The binder covers a helical stretch of the Spo0E-like sporulation regulatory protein from Listeria, a surface where leucines and isoleucines lie among serines, a glycine and side chains of both charges. The binder is a nanobody, numbered sequentially along its chain rather than by an antibody scheme. All structures and effects on binding described here are computed, not measured.

Target: MISERQKLLNSIYQQLATVRTHSERYAENVSEKMLNASNKELELILGDVISYQLDYERKMENHPPRRRGDYDYR

Starting nanobody: QVQLQESGGGLVQAGGSLRLSCAASGRISDFFQLGWYRQAPGKERELVATIKRNGNTDYADSVRGRFTIARDNAKNTVYLQMNSLNPEDTAVYYCNAKRFLLSVLQLRDYWGQGTQVTVSS

The starting design has no reliable modelled position on the target. Each trial makes one mutation in the running best.

The first trial changes the nanobody's leucine 102 to serine, in CDR3, for a large predicted gain. The model now places the binder with confidence: Ser102 hydrogen-bonds to the target's Glu4 and Glu43, also engages Glu43 through a backbone hydrogen bond, and rests against Leu8 and Glu43. A small hydroxyl plausibly suits these acidic neighbours better than a bulky hydrocarbon. This design becomes the running best.

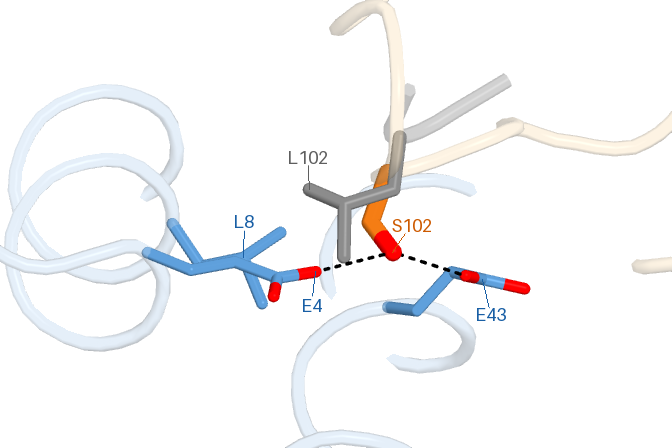
Leucine 102 to serine beside target Glu4, Leu8 and Glu43, with the old side chain gray, the new one orange and target residues blue. Here and below, any dashes link polar atoms that lie close in one sampled model; the text goes by what most predictions agree on, which may be fewer bonds.

Changing aspartate 30 to glutamate, in CDR1, brings a predicted loss. Both acids form a salt bridge with the target's Lys40, but binder Arg53 stops packing on target Asp48, and binder Leu105 leaves target Lys7. The longer side chain may keep its bridge only by shifting the nanobody.

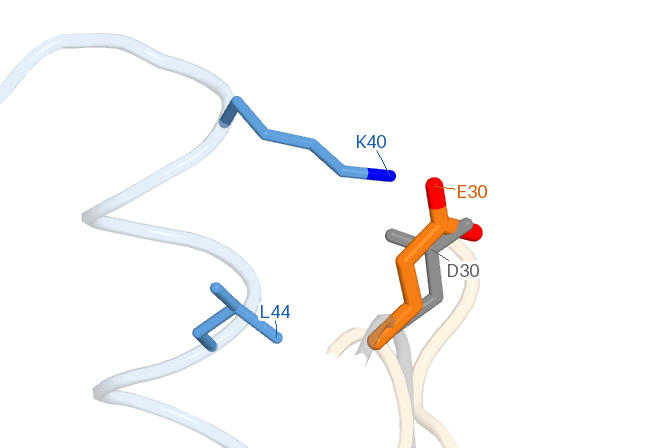
Aspartate 30 to glutamate, with target Lys40 and Leu44.

Aspartate 30 to serine produces a large predicted loss. Serine has no charge to offer the target's Lys40, and the binding position becomes uncertain. Both charge and length seem to matter here, and Asp30 stays.

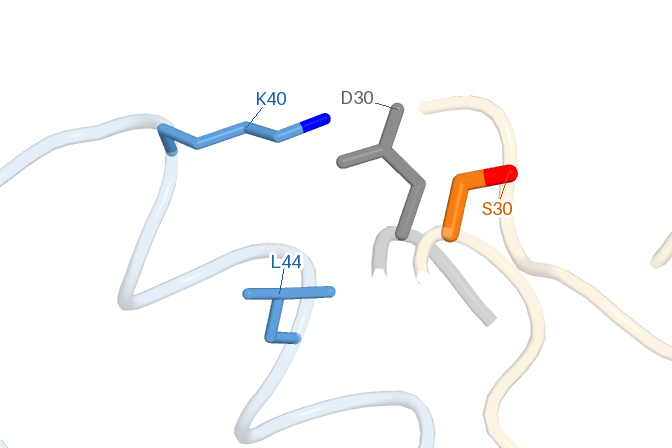
Aspartate 30 to serine, with target Lys40 and Leu44.

In CDR2, aspartate 58 to arginine leaves predicted binding essentially unchanged. The aspartate bridges to the target's Arg58 and Lys59 but sits near the like-charged Asp55. The arginine instead lies against target Arg58, despite their shared charge. Meanwhile binder Leu107 settles onto target Ile50, and binder Arg53 loses its packing on Asp48. These exchanges apparently cancel, and the mutation is not kept.

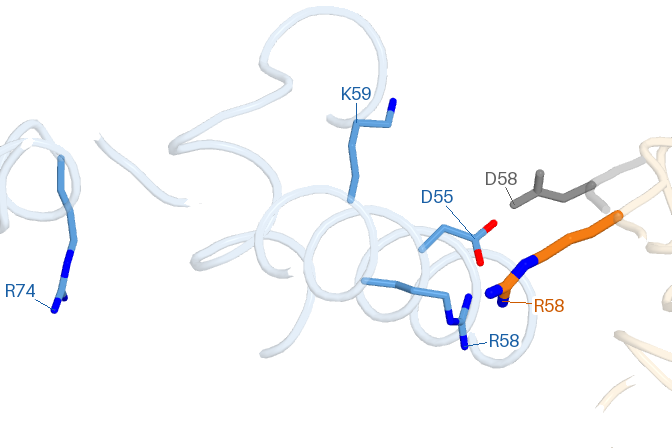
Aspartate 58 to arginine, with target Asp55, Arg58 and Lys59.

A predicted loss follows phenylalanine 100 to tryptophan, in CDR3. Either ring contacts the target's Glu43, Leu46 and Ile50, so the extra bulk finds no new partner. It may push other residues away: the binder's Ser102 and Arg53 lose packing contacts, and its Arg27 approaches the like-charged target Lys40.

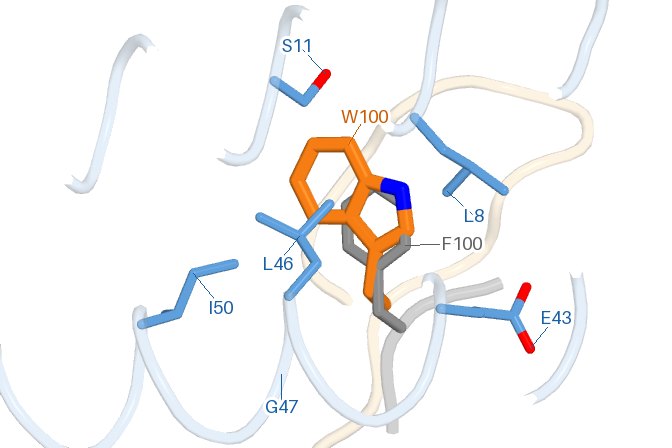
Phenylalanine 100 to tryptophan, with target Glu43, Leu46, Gly47 and Ile50.

Next door, arginine 99 to tyrosine causes a large predicted loss. The arginine pairs with the target's Glu43, though it also lies near Lys40. With tyrosine the model finds no dependable placement, perhaps because the neutral ring cannot replace that salt bridge.

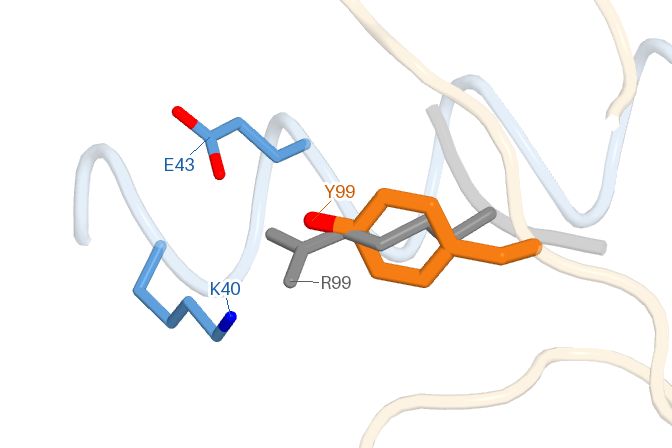
Arginine 99 to tyrosine, with target Lys40 and Glu43.

Aspartate 58 to valine registers as a predicted loss. Valine only grazes the target's Arg58, and the backbone hydrogen bond between binder Ser102 and target Glu43 disappears. Arginine gives up the same salt bridges without harm, so the trouble may be that short valine offers so little in return.

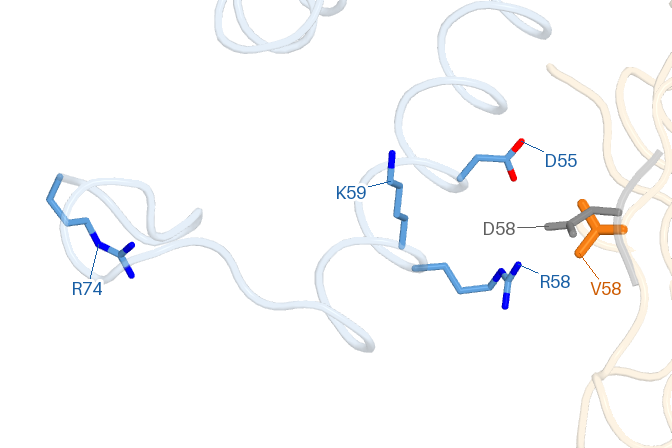
Aspartate 58 to valine, with target Asp55, Arg58 and Lys59.

With lysine 52 to arginine, in CDR2, the predicted loss is large. The lysine forms a salt bridge with the target's Asp55. Arginine preserves the charge, yet the complex is no longer confidently modelled, which suggests that its broad, flat tip fits poorly where lysine's compact amine sits.

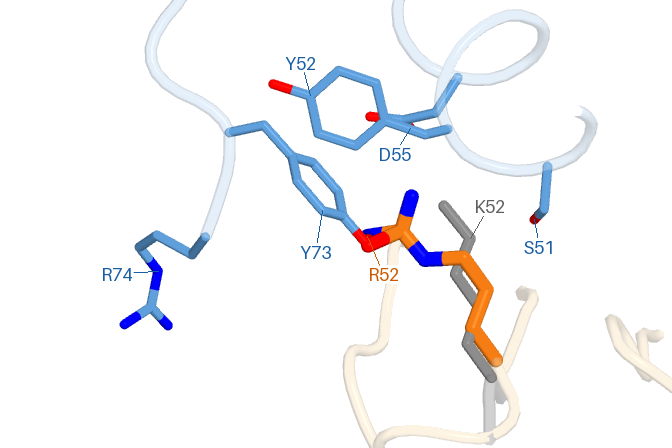
Lysine 52 to arginine, with target Ser51, Tyr52 and Asp55.

Phenylalanine 32 to leucine, in CDR1, also carries a large predicted loss. The ring lies over the target's Gly47 and Ser51, and without it the binder has no settled position. Glycine leaves a helix backbone exposed, and a flat ring probably covers it better than branched leucine.

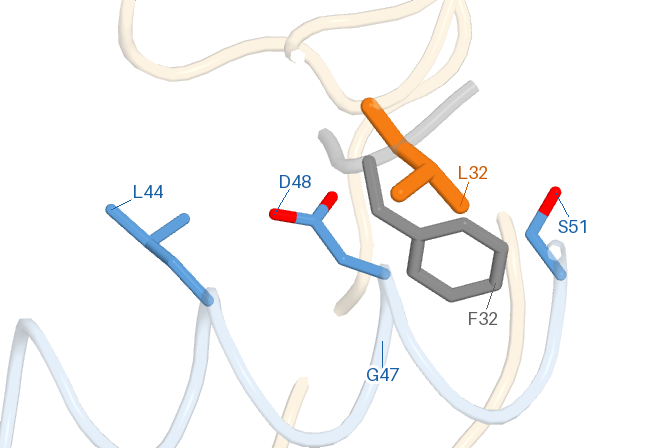
Phenylalanine 32 to leucine, with target Gly47, Asp48 and Ser51.

Back in CDR3, leucine 107 to serine gives a predicted loss. Both residues merely brush the target's Ile50, and binder Phe32 actually gains contact with it. The contacts do not explain the decline.

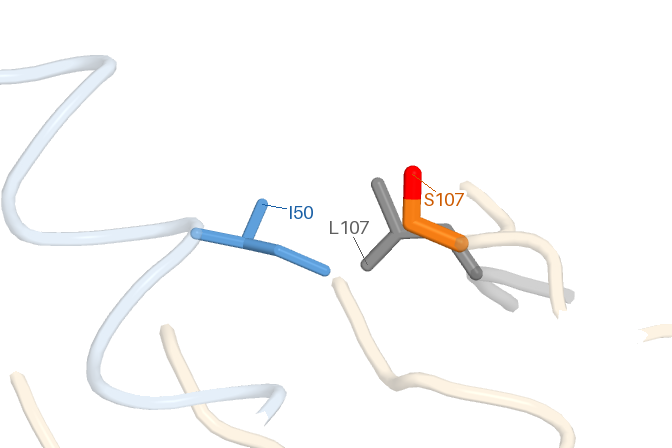
Leucine 107 to serine, with target Ile50.

Leucine 107 to phenylalanine is likewise a predicted loss. The ring makes fuller contact with the target's Ile50 than leucine does, so covering that residue is evidently not enough. Leu107 stays for now.

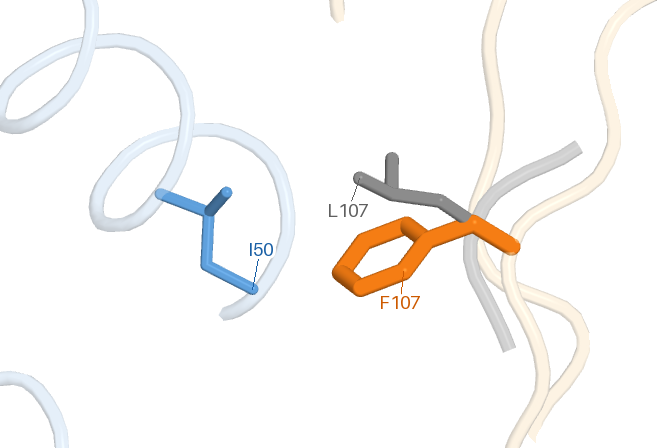
Leucine 107 to phenylalanine, with target Ile50.

Turning lysine 52 to threonine leads to a large predicted loss. Short, neutral threonine cannot form the salt bridge to the target's Asp55, and the placement becomes unreliable. Together with the arginine result, this points to a need for both lysine's charge and its shape.

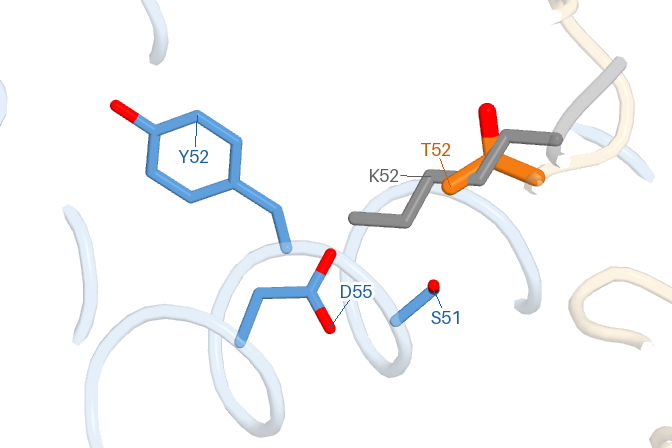
Lysine 52 to threonine, with target Ser51, Tyr52 and Asp55.

Phenylalanine 100 to isoleucine yields a large predicted gain. Isoleucine retains the contacts with the target's Glu43 and Leu46 while trading Ile50 for Gly47. Binder Leu105 now reaches target Leu8, although Ser102 gives up its backbone hydrogen bond. Given the loss with tryptophan, a compact hydrophobic residue may let CDR3 sit closer to the helix. Ile100 joins Ser102 in the running best.

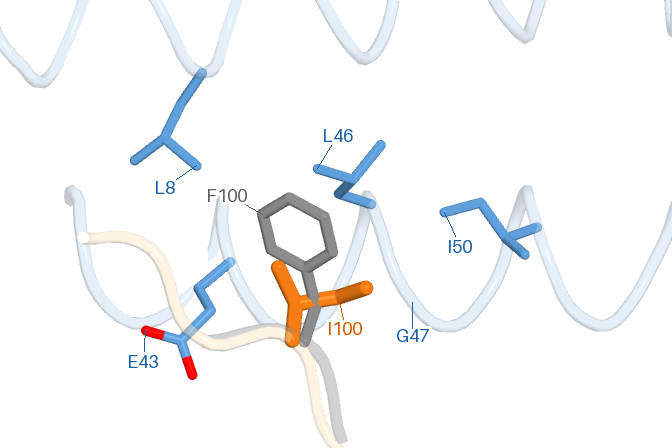
Phenylalanine 100 to isoleucine, with target Glu43, Leu46, Gly47 and Ile50.

In CDR1, phenylalanine 31 to asparagine results in a large predicted loss. The ring has only slight contact with the target's Leu44, yet the asparagine variant cannot be placed with confidence. So light a touch hardly explains this; the ring may help shape the loop.

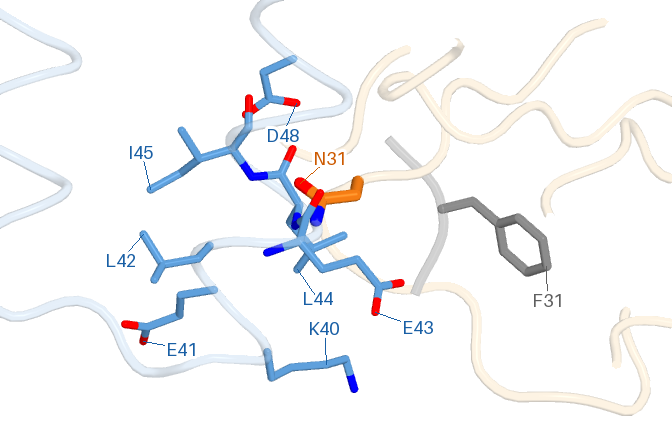
Phenylalanine 31 to asparagine, laid onto the earlier design's pose, with target Lys40, Glu43, Leu44 and Asp48.

Leucine 107 to proline earns a predicted gain. Proline sits firmly against the target's Ile50, while binder Arg99 loses its salt bridge to target Glu43 and Ser102 no longer packs on that glutamate. Since phenylalanine also contacts Ile50 without benefit, proline's advantage may lie in its compactness or in stiffening CDR3. Pro107 is carried into the running best.

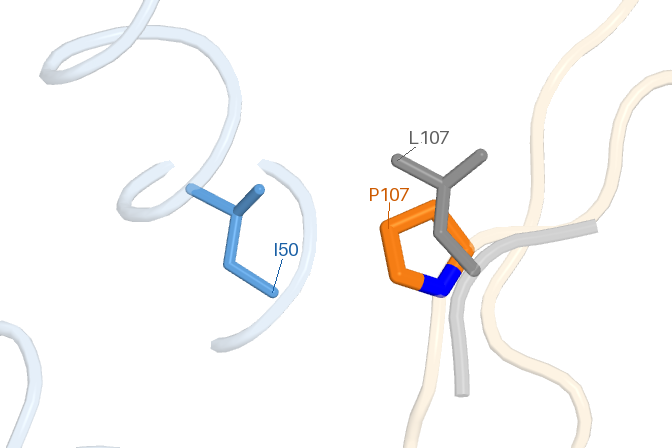
Leucine 107 to proline, with target Ile50.

For phenylalanine 31 to isoleucine, the result is a predicted loss. Like the ring, isoleucine only skims the target's Leu44. Elsewhere, binder Leu47 meets target Arg58, and one like-charge pairing replaces another: binder Arg27 leaves target Lys40 as binder Asp58 nears target Asp55. The cause is unclear, but hydrophobic character alone does not seem to replace Phe31.

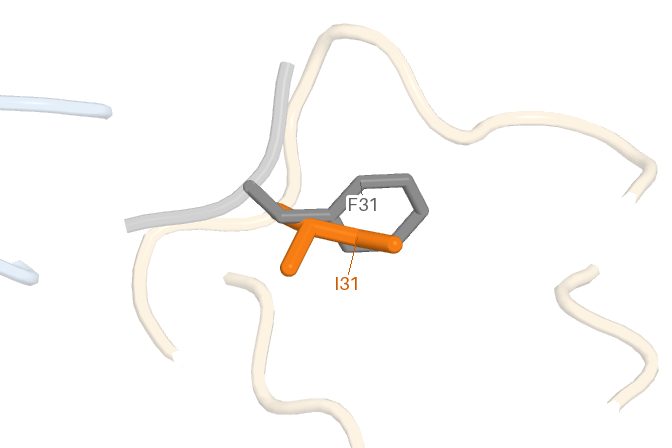
Phenylalanine 31 to isoleucine, with no target residue close enough to be drawn.

Lysine 52 to threonine, tried again with Ile100 and Pro107 in place, shows a large predicted loss. Here the lysine hydrogen-bonds to the target's Ser51 as well as bridging to Asp55, whereas threonine holds no lasting contact. The same exchange of like-charge pairings appears as in the previous trial. The CDR3 changes apparently cannot make up for losing this lysine.

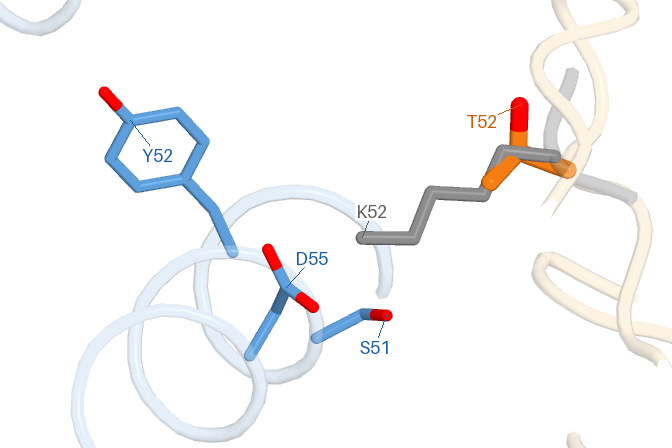
Lysine 52 to threonine in the updated design, with target Ser51, Tyr52 and Asp55.

Arginine 53 to tryptophan, in CDR2, incurs a large predicted loss. The arginine lies along the target's Leu44 and Asp48 and forms a salt bridge with the latter. Tryptophan supplies bulk without charge, a likely reason the model no longer settles on a binding position.

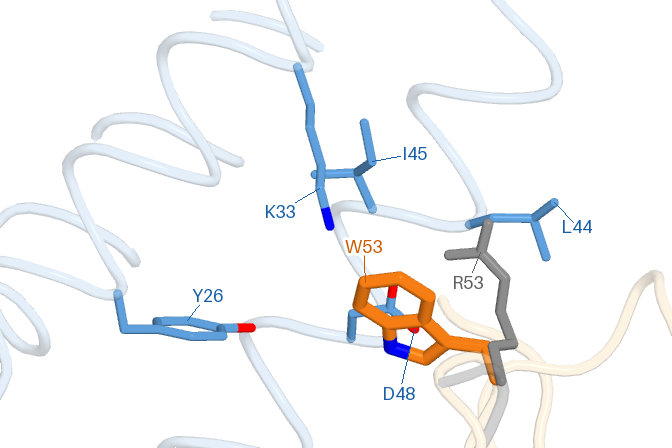
Arginine 53 to tryptophan, laid onto the earlier design's pose, with target Leu44, Ile45 and Asp48.

The best design overall combines Ile100, Ser102 and Pro107. It has a confidently modelled interface and a large predicted gain over the start.

Final nanobody: QVQLQESGGGLVQAGGSLRLSCAASGRISDFFQLGWYRQAPGKERELVATIKRNGNTDYADSVRGRFTIARDNAKNTVYLQMNSLNPEDTAVYYCNAKRILSSVLQPRDYWGQGTQVTVSS

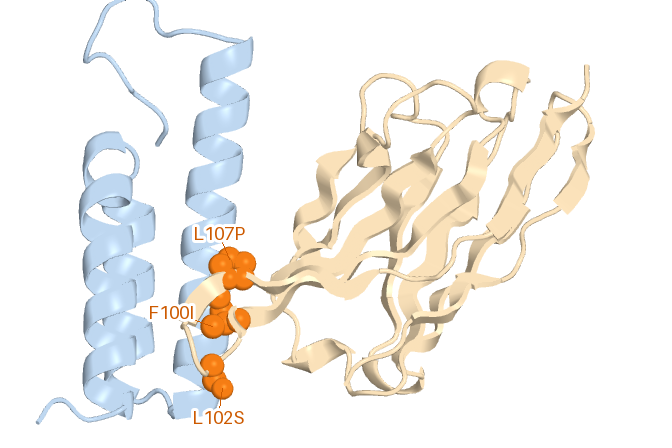
The whole final complex, with the target pale blue, the binder pale orange and the side chains that differ from the start as orange spheres.

For this target, the predictions favor positive side chains facing its aspartates: binder Lys52 at Asp55 and Ser51, and binder Arg53 at Asp48 and Leu44. Between these acids, binder Phe32 covers the target's Gly47 and Ser51 with a flat ring, and Gln33 hydrogen-bonds to Ser51. In CDR3 they favor compact nonpolar residues, with Ile100 against the target's Glu43, Leu46 and Gly47, Pro107 on Ile50, and Leu105 on Lys7 and Leu8. Small, polar serine is preferred to leucine at binder position 102, although its early contacts are not prominent in the final model.

The predictions also support keeping the binder's Asp30, Phe31 and Arg99, even though none is a main contact at the end. They argue against large aromatic rings at binder positions 100 and 107, serine at 107, valine at 58, and removing the charge at 52 or 53. Even swaps that conserve charge, at positions 30 and 52, are predicted to weaken binding, so side chains here appear to need the right length and shape as well as the right chemistry.